# Side-chain replacements in an antibody Fv against RimM

The target was ribosome maturation factor RimM from Bacteroidota: MDKKDYYFLGKITKTSGFNGNLMFFFDVDDTTPYIDLEAVFVELGAKGFIPFVIEKISFRHNNTAIVKLADIETNEDAVSLIGCDLFLPLAFLPPLKGKKFYFHEIMGFSIIDKNQGDIGFVTDVLDNTSQPVFVINKDNDEILVPMTDEIILNVDRENKVIEIEAPEGLIDIYLNK

The starting Fv, numbered sequentially along each chain, was: VH: QVQLVQSGAEVKKPGSSVKVSCKASGGRFRFAEYSWVRQAPGQGLEWMGSIIPILGSPNYAQKFQGRVTITADESTSTAYMELSSLRSEDTAVYYCARAKAIRFAHWGQGTLVTVSS VL: DIQMTQSPSSVSASVGDRVTITCRASQGIDDFLNWYQQKPGKAPKLLIYAASNLESGVPSRFSGSGSGTDFTLTISSLQPEDFATYYCQQSYSDYTFGQGTKVEIK

Computed backbone of the complex, before any changes:
């Protein structure tokens, strides 16, 4: 499994008590999907992502949880994991419904605009600002469309299509008429 | 208590294949790394490859790439190693091992495979 | 592949002796080094992990040290049940075992 098949979940920040428990920080917007998490992958040097079974997980405030990992039997074992990064395989992501989606899920989807029709395929998402943007490729042209609730009309996962209604004139800027 | 029980000894002819099983009990099978390690008579230990069942994608030692197939069956908690195009130098005891993180804390009893004409 | 070279290939020792086995990696492997004991006809048994951590149930006369490329397994006072072959193993990039060191009764 390559690093590209995983997503960053968070970090082990400290031990909790003297019983081998650990404090996890979850670097996610919503911790609800992880309340019953069964396993996590810990990055250990060049060896990569090593699976650990979660025996118990108890969430606290501020995206932190107290976690008991299987096979972490001594305080030395627990201390050795402090500062390690946490990952999960992309395949572990819970399926989203309606107009909600993961960015990696929609790569290669066709974009159908209500007015302009088929404007190409999603090749990237620009997410380095406060407003995510679709990068859509059609015949060597790049079309950039903001990802807003007003623009996104429907997500058809069966046919791999996202229906949109772009603001008037936006798509025309990228297409030579 | 993690326990690993392997299939019995086998005698094979050159050019054939062998498939060794490793049944795990205790622990959570799908989330652990299972490795195969062989030892020719009078020789040292040689890692052949591994699998994490939930990921399904094995990792092979370069020496065995193309001849070894490692699989896992979650429904029976059993890992498998198949070695093809057998030669006399493949005569060895084949061990399965379950990792605690990146150390082999649990070992099967070993399976002797003898390749002779 | 990372090569692991053990020294010596064998050692002849008496009960009560201090025994030292060394293991050298062909490149830096941090502390990703394990030690195993194997007796004839038996599967290997884990002794030491992460260069210096003692596995549960292993006697305290066993100790490990080192980091980077040079590692040492020490048996402080050899016991009759310690006559065996010892293997180091790197776990930094895949897995590679050393060739083994046989500890024999003198």
């Amino acid at each position: 499994m390559d690093k590209k098949d995983y997503y960053f979940l968070g970090k082990i920040t400290k031990t909790s008590g003297f019983n081998g428990n650990l404090m996890f920080f979850f670097d996610v917007d919503d911790t609800t999907p992880y309340i019953d998490l069964e396993a996590v992958f810990v990055e250990l040097g060049a060896k990569g992502f090593i699976p650990f079974v979660i025996e118990k997980i108890s969430f606290r405030h501020n995206n932190t949880a107290i976690v008991k990992l299987a096979d972490i039997e001594t305080n030395e074992d627990a201390v050795s994991l402090i500062g390690c990064d946490l990952f999960l395989p992309l395949a572990f992501l819970p399926p989203l419904k309606g107009k909600k989606f993961y960015f990696h899920e929609i790569m290669g989807f066709s974009i159908i605009d209500k007015n302009q029709g088929d404007i190409g395929f999603v090749t990237d998402v620009l997410d380095n600002t406060s407003q995510p943007v679709f990068v859509i490729n059609k015949d060597n042209d790049e079309i950039l469309v903001p990802m807003t609730d007003e623009i996104i009309l429907n997500v058809d996962r069966e046919n791999k299509v996202i229906e949109i209604e772009a603001p008037e004139g936006l798509i025309d800027i990228y297409l030579n008429k | 208590q993690v326990q690993l029980v392997q299939s019995g000894a086998e005698v094979k002819k050159p050019g054939s294949s062998v498939k060794v099983s490793c049944k795990a009990s205790g622990g959570r099978f799908r989330f652990a790394e299972y490795s195969w390690v062989r030892q020719a008579p009078g020789q040292g230990l040689e890692w052949m490859g591994s699998i994490i069942p939930i990921l399904g994608s094995p990792n092979y030692a370069q020496k065995f790439q193309g001849r070894v197939t490692i699989t896992a069956d979650e429904s029976t908690s059993t890992a498998y190693m198949e070695l093809s195009s057998l030669r006399s130098e493949d005569t060895a005891v084949y061990y399965c091992a379950r990792a605690k993180a990146i150390r082999f804390a649990h070992w099967g009893q070993g399976t002797l495979v003898t390749v002779s004409s | 592949d990372i090569q692991m070279t053990q020294s010596p290939s064998s050692v002849s020792a008496s009960v009560g002796d201090r025994v030292t086995i060394t293991c050298r990696a062909s490149q830096g492997i941090d502390d990703f080094l394990n030690w195993y004991q194997q007796k004839p006809g038996k599967a290997p048994k884990l002794l030491i992990y992460a260069a210096s951590n003692l596995e549960s149930g292993v006697p305290s006369r066993f100790s490990g040290s080192g980091s980077g490329t040079d590692f040492t397994l020490t048996i402080s006072s050899l016991q009759p049940e310690d006559f065996a072959t010892y293997y180091c193993q790197q776990s930094y990039s895949d897995y590679t075992f050393g060739q083994g060191t046989k500890v024999e009764i003198k």

All structures and effects on binding were predicted by computation, and none was measured.

## Step 1: VH A101V + VH I102E + VL Y49S

The predicted effect of VH A101V + VH I102E + VL Y49S was strongly negative. In CDR-H3, VH Ala101 had rested against target Phe52, and VH Ile102 against target Lys47 and Ile50, while the framework residue VL Tyr49 hydrogen-bonded to target Asp77. The variant could not be placed reliably on RimM. Crowding, a charge at a nonpolar contact and a lost hydrogen bond were all plausible causes, but they could not be separated. The starting design remained the parent sequence.

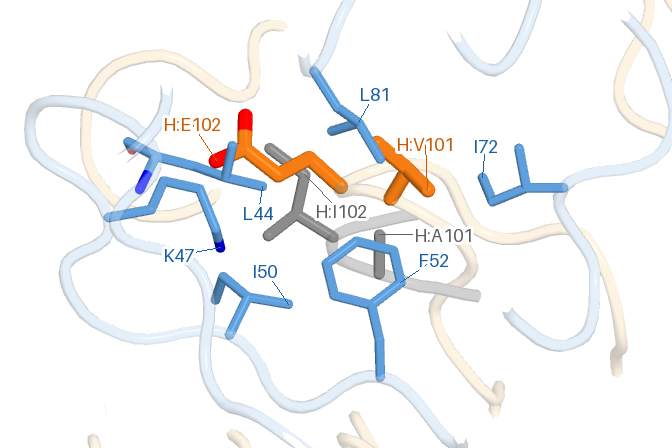
VH I102E and VH A101V near target Lys47, Ile50 and Phe52, with old side chains in gray, new ones in orange and target residues in blue. Each close-up shows one of several predicted models, with close polar atoms joined by dashes; the text goes by what most predictions agree on, which may be fewer bonds.

## Step 2: VL F32I

VL F32I, in CDR-L1, gave a poorer predicted binder and was dropped. The phenylalanine had packed against target Leu44, whereas isoleucine only grazed target Lys47. Hydrophobicity alone was apparently insufficient, probably because the shorter, branched side chain lacked the reach of the ring.

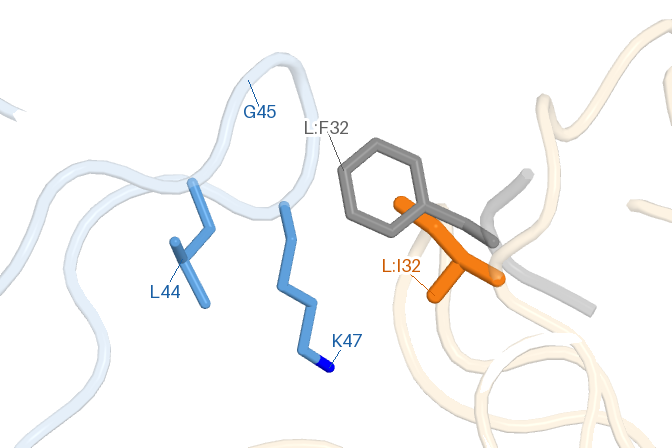
VL F32I beside target Leu44, Gly45 and Lys47.

## Step 3: VH I102L + VL S91G + VL D94G

A large predicted loss followed VH I102L + VL S91G + VL D94G, so the parent sequence stood. VH Ile102 had lain against target Lys47 and Ile50, with VL Ser91 and Asp94 of CDR-L3 just brushing the same lysine. No dependable binding mode emerged for the variant. The glycines may have loosened the loop, or leucine may have fitted less well than isoleucine.

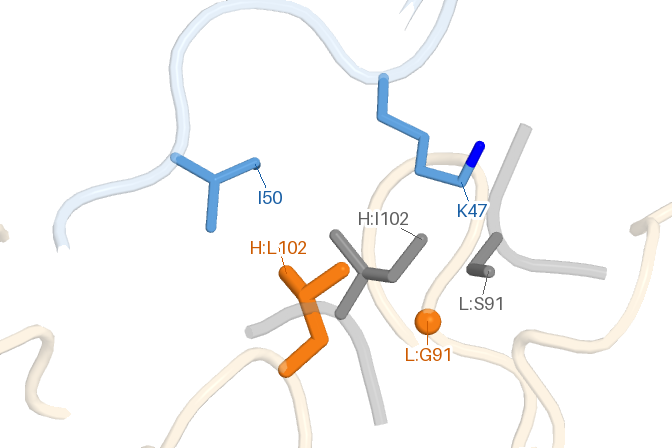
VH I102L and VL S91G with target Lys47 and Ile50.

## Step 4: VL S91D

Predicted affinity was lower with VL S91D, which was not kept. Aspartate might have paired with target Lys47, but like the serine it made only glancing contact. Elsewhere, VH Ala101 gained a backbone hydrogen bond to target Asp71. These contacts did not explain the loss, although partly burying an unpaired carboxylate was one possible cost.

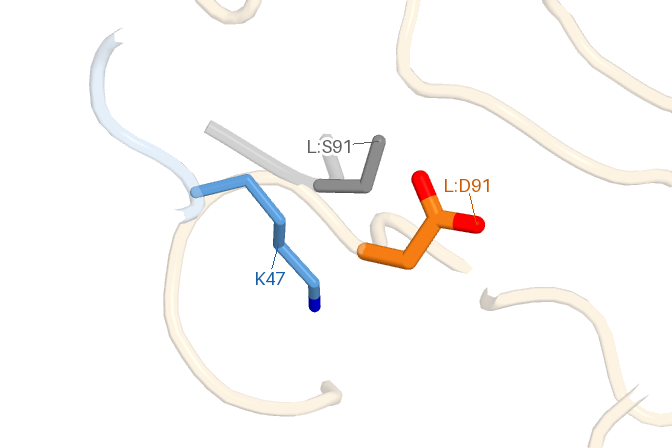
VL S91D next to target Lys47.

## Step 5: VL N53S

VL N53S, in CDR-L2, left predicted affinity essentially unchanged. Asparagine had only skimmed target Glu76, and serine made no persistent contact, so there seemed to have been little to lose. The parent sequence retained asparagine.

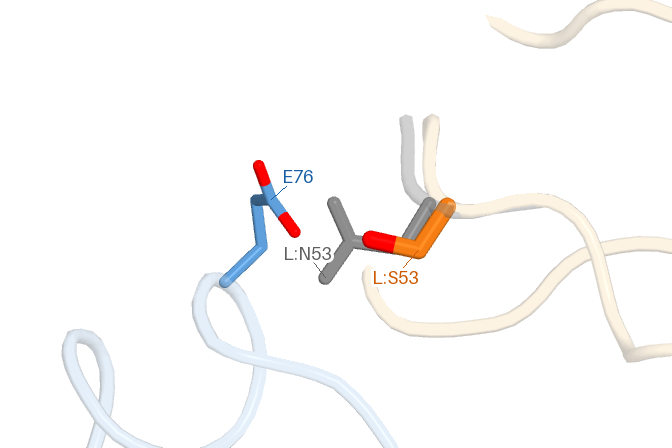
VL N53S and target Glu76.

## Step 6: VH I52M + VH A101I + VH R103L

VH I52M + VH A101I + VH R103L was expected to hurt badly and was discarded. VH Ile52 of CDR-H2 had sat against target Pro51, VH Ala101 had met target Phe52, and VH Arg103 had lightly touched target Asp71 and Asp77. The new complex was too uncertain to interpret. Altered packing and the removal of a positive charge near acidic residues could each have contributed.

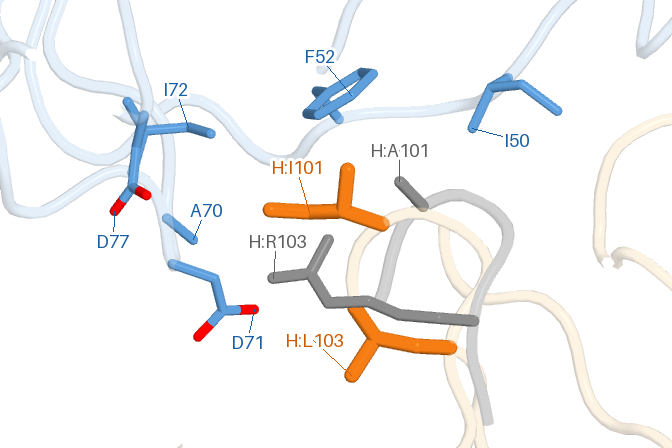
VH A101I and VH R103L among target Ile50, Phe52, Asp71 and Asp77.

## Step 7: VH R28K + VH F31N + VL Y92E

With VH R28K + VH F31N + VL Y92E, the Fv was a much poorer predicted binder. In CDR-H1, VH Arg28 had formed a salt bridge with target Glu38 and leaned on target Val53, while VH Phe31 covered target Glu38, Ala39, Val53 and Phe92. VL Tyr92 had contacted target Ala46 and shared a main-chain hydrogen bond with target Lys47. The variant had no well-defined position on the target. Exchanging aromatic rings for smaller polar groups probably sacrificed packing, though no single replacement could be blamed. None was carried forward.

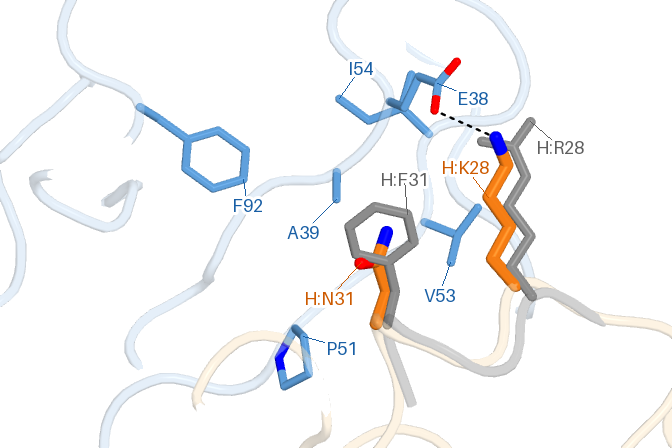
VH F31N and VH R28K near target Glu38, Ala39, Val53 and Phe92.

## Step 8: VH I52S

On its own, VH I52S produced a large predicted loss and was rejected. Isoleucine had met the ring of target Pro51, and with serine there was no longer a trustworthy model of the complex. This suggested that the site needed nonpolar bulk, which a small hydroxyl side chain could not supply.

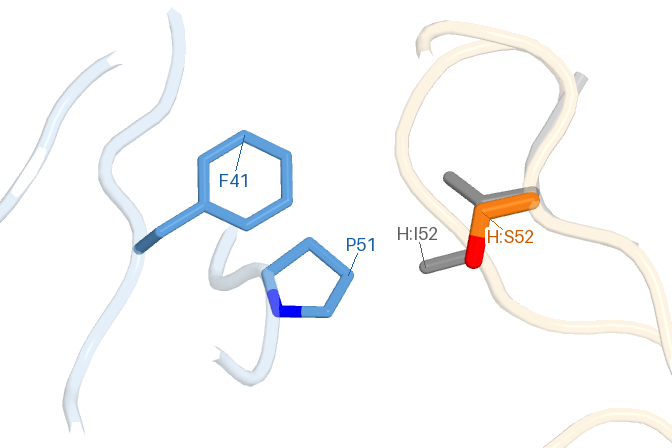
VH I52S, overlaid on the pose of the parent sequence, with target Phe41 and Pro51.

## Step 9: VH K100N

Predicted affinity was far lower after VH K100N, and the parent sequence stayed as it was. This CDR-H3 lysine had run alongside target Asp71 and formed a salt bridge with target Glu73. The variant could not be positioned with any certainty. Being shorter and neutral, asparagine presumably offered neither the reach nor the charge suited to this acidic patch.

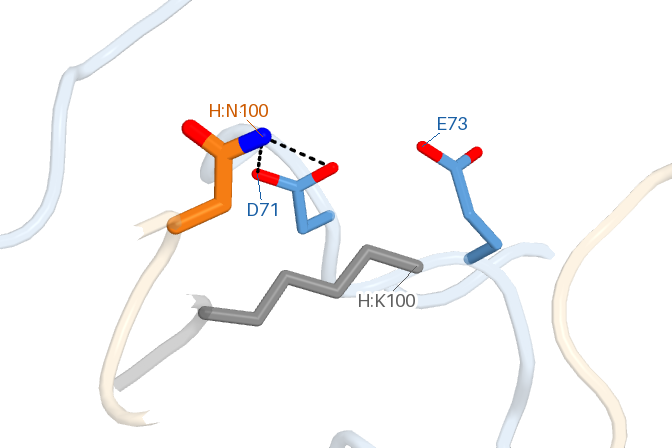
VH K100N with target Asp71 and Glu73.

## Step 10: VL Y95N

VL Y95N, in CDR-L3, gave a better predicted binder and entered the parent sequence. Both tyrosine and asparagine hydrogen-bonded to target Lys47, so the contacts did not account for the gain. Perhaps the compact amide served the same lysine with less crowding.

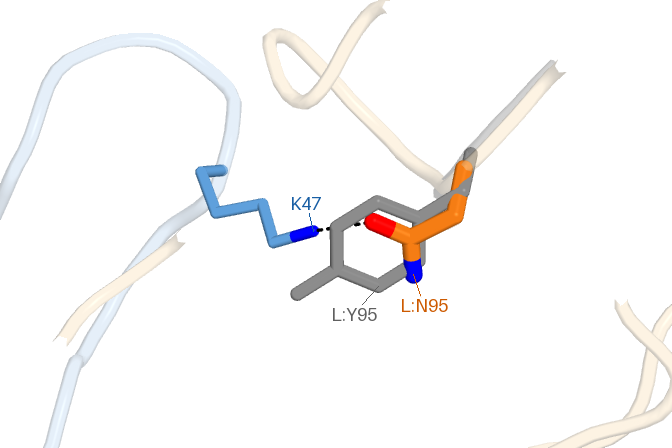
VL Y95N beside target Lys47.

## Step 11: VH A101T

The predicted effect of VH A101T was negative, and alanine was retained. Threonine lay against target Phe52 just as alanine had, leaving no lost contact to explain the result. A tight space that disfavored branched side chains would fit this outcome and those with valine and isoleucine, although both of those had come with other replacements.

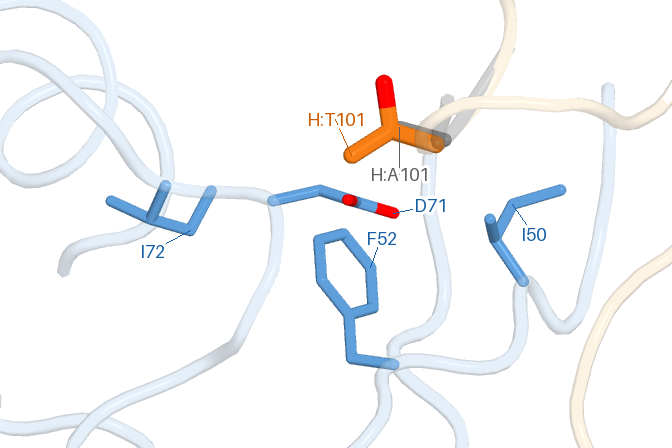
VH A101T among target Ile50, Phe52, Asp71 and Ile72.

## Step 12: VH R103H

VH R103H was expected to hurt and was not adopted. The CDR-H3 arginine had made only marginal contact with target Asp71, and histidine made none that lasted. Since histidine is shorter and mostly uncharged at neutral pH, the loss may have reflected weaker long-range attraction to the acidic surface.

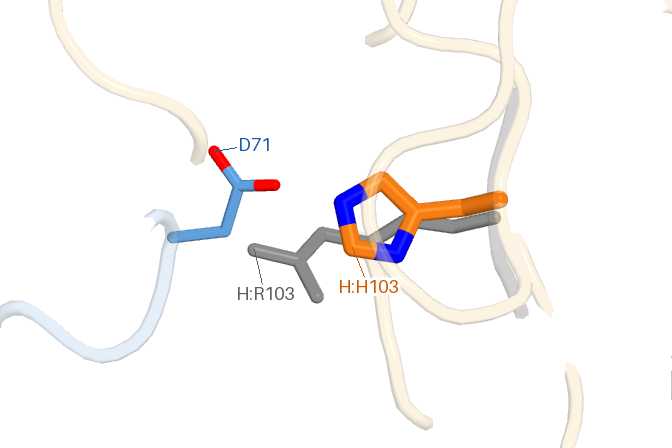
VH R103H and target Asp71.

## Step 13: VL N53R

VL N53R brought a predicted gain and joined VL Y95N in the parent sequence. Asparagine had hardly reached Glu76 and Asp77 on a target helix. Arginine lay along Glu76, formed salt bridges with both acids and hydrogen-bonded to target Ser80. Given that serine had made no difference here, the benefit most likely came from added length and positive charge.

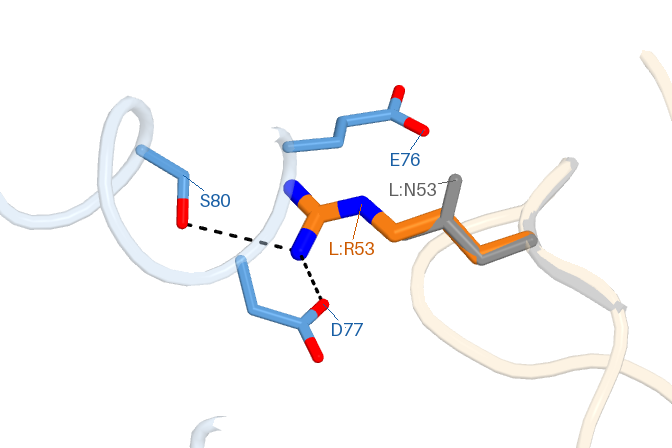
VL N53R with target Glu76, Asp77 and Ser80.

## Step 14: VH F31Y + VH I54W + VH L55V

Predicted affinity was higher with VH F31Y + VH I54W + VH L55V, and all three were kept. VH Tyr31 preserved the phenylalanine's packing against target Glu38, Ala39 and Val53 and added a hydrogen bond to Glu38. In CDR-H2, VH Ile54 had touched target Phe92, whereas tryptophan spread across target Ala39, Val40, Phe41, Leu88 and Pro89. VH Val55 held the leucine's contacts with target Phe41 and Pro89 but exchanged target Met1 for Tyr6.

Elsewhere, VH Ile52 now reached target Phe41, and VL Asp94 gained a backbone hydrogen bond to target Lys47. Fuller coverage of the hydrophobic strands was a reasonable explanation, but the share of each replacement remained unknown.

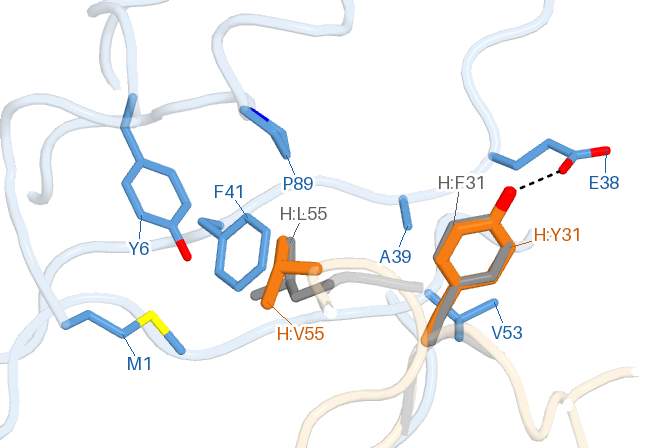
VH F31Y and VH L55V near target Met1, Tyr6, Glu38, Phe41, Val53 and Pro89.

## The final design and what the predictions favored

The best design carried VH F31Y + VH I54W + VH L55V + VL N53R + VL Y95N and was a far better predicted binder than the start.

Its sequence was: VH: QVQLVQSGAEVKKPGSSVKVSCKASGGRFRYAEYSWVRQAPGQGLEWMGSIIPWVGSPNYAQKFQGRVTITADESTSTAYMELSSLRSEDTAVYYCARAKAIRFAHWGQGTLVTVSS VL: DIQMTQSPSSVSASVGDRVTITCRASQGIDDFLNWYQQKPGKAPKLLIYAASRLESGVPSRFSGSGSGTDFTLTISSLQPEDFATYYCQQSYSDNTFGQGTKVEIK

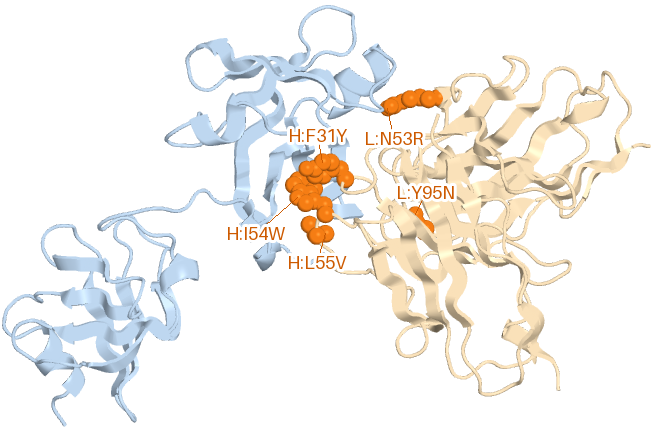
The whole final complex, with RimM in pale blue, the Fv in pale orange and side chains that differ from the start as orange spheres.

Over the target's strands, the predictions favored well-fitted nonpolar side chains: isoleucine at VH 52 against target Pro51, a small alanine at VH 101 against target Phe52, and an aromatic ring at VL 32 against target Leu44. VH Tyr31, Trp54, Val55 and Ile102 and VL Tyr92 extended this packing in the confidently modelled final complex, although those positions were only varied in combination. At VL 95, asparagine was preferred to tyrosine as a partner for target Lys47.

Opposite the target's acidic stretch from Asp71 to Asp77, the predictions favored long, positive side chains: VH Lys100, VL Arg53 and VH Arg103, the last of which ended up in a salt bridge with target Glu73. VL Tyr49 hydrogen-bonded to target Asp77, and elsewhere VH Arg28 paired with target Glu38. VL Glu55 sat close to target Glu73, a possible repulsion that went untested.

The predictions argued against shortening the hydrophobic side chains at VH 52 and VL 32, adding branched bulk at VH 101, placing an acid at VL 91, or giving up the positive charge at VH 100 or VH 103.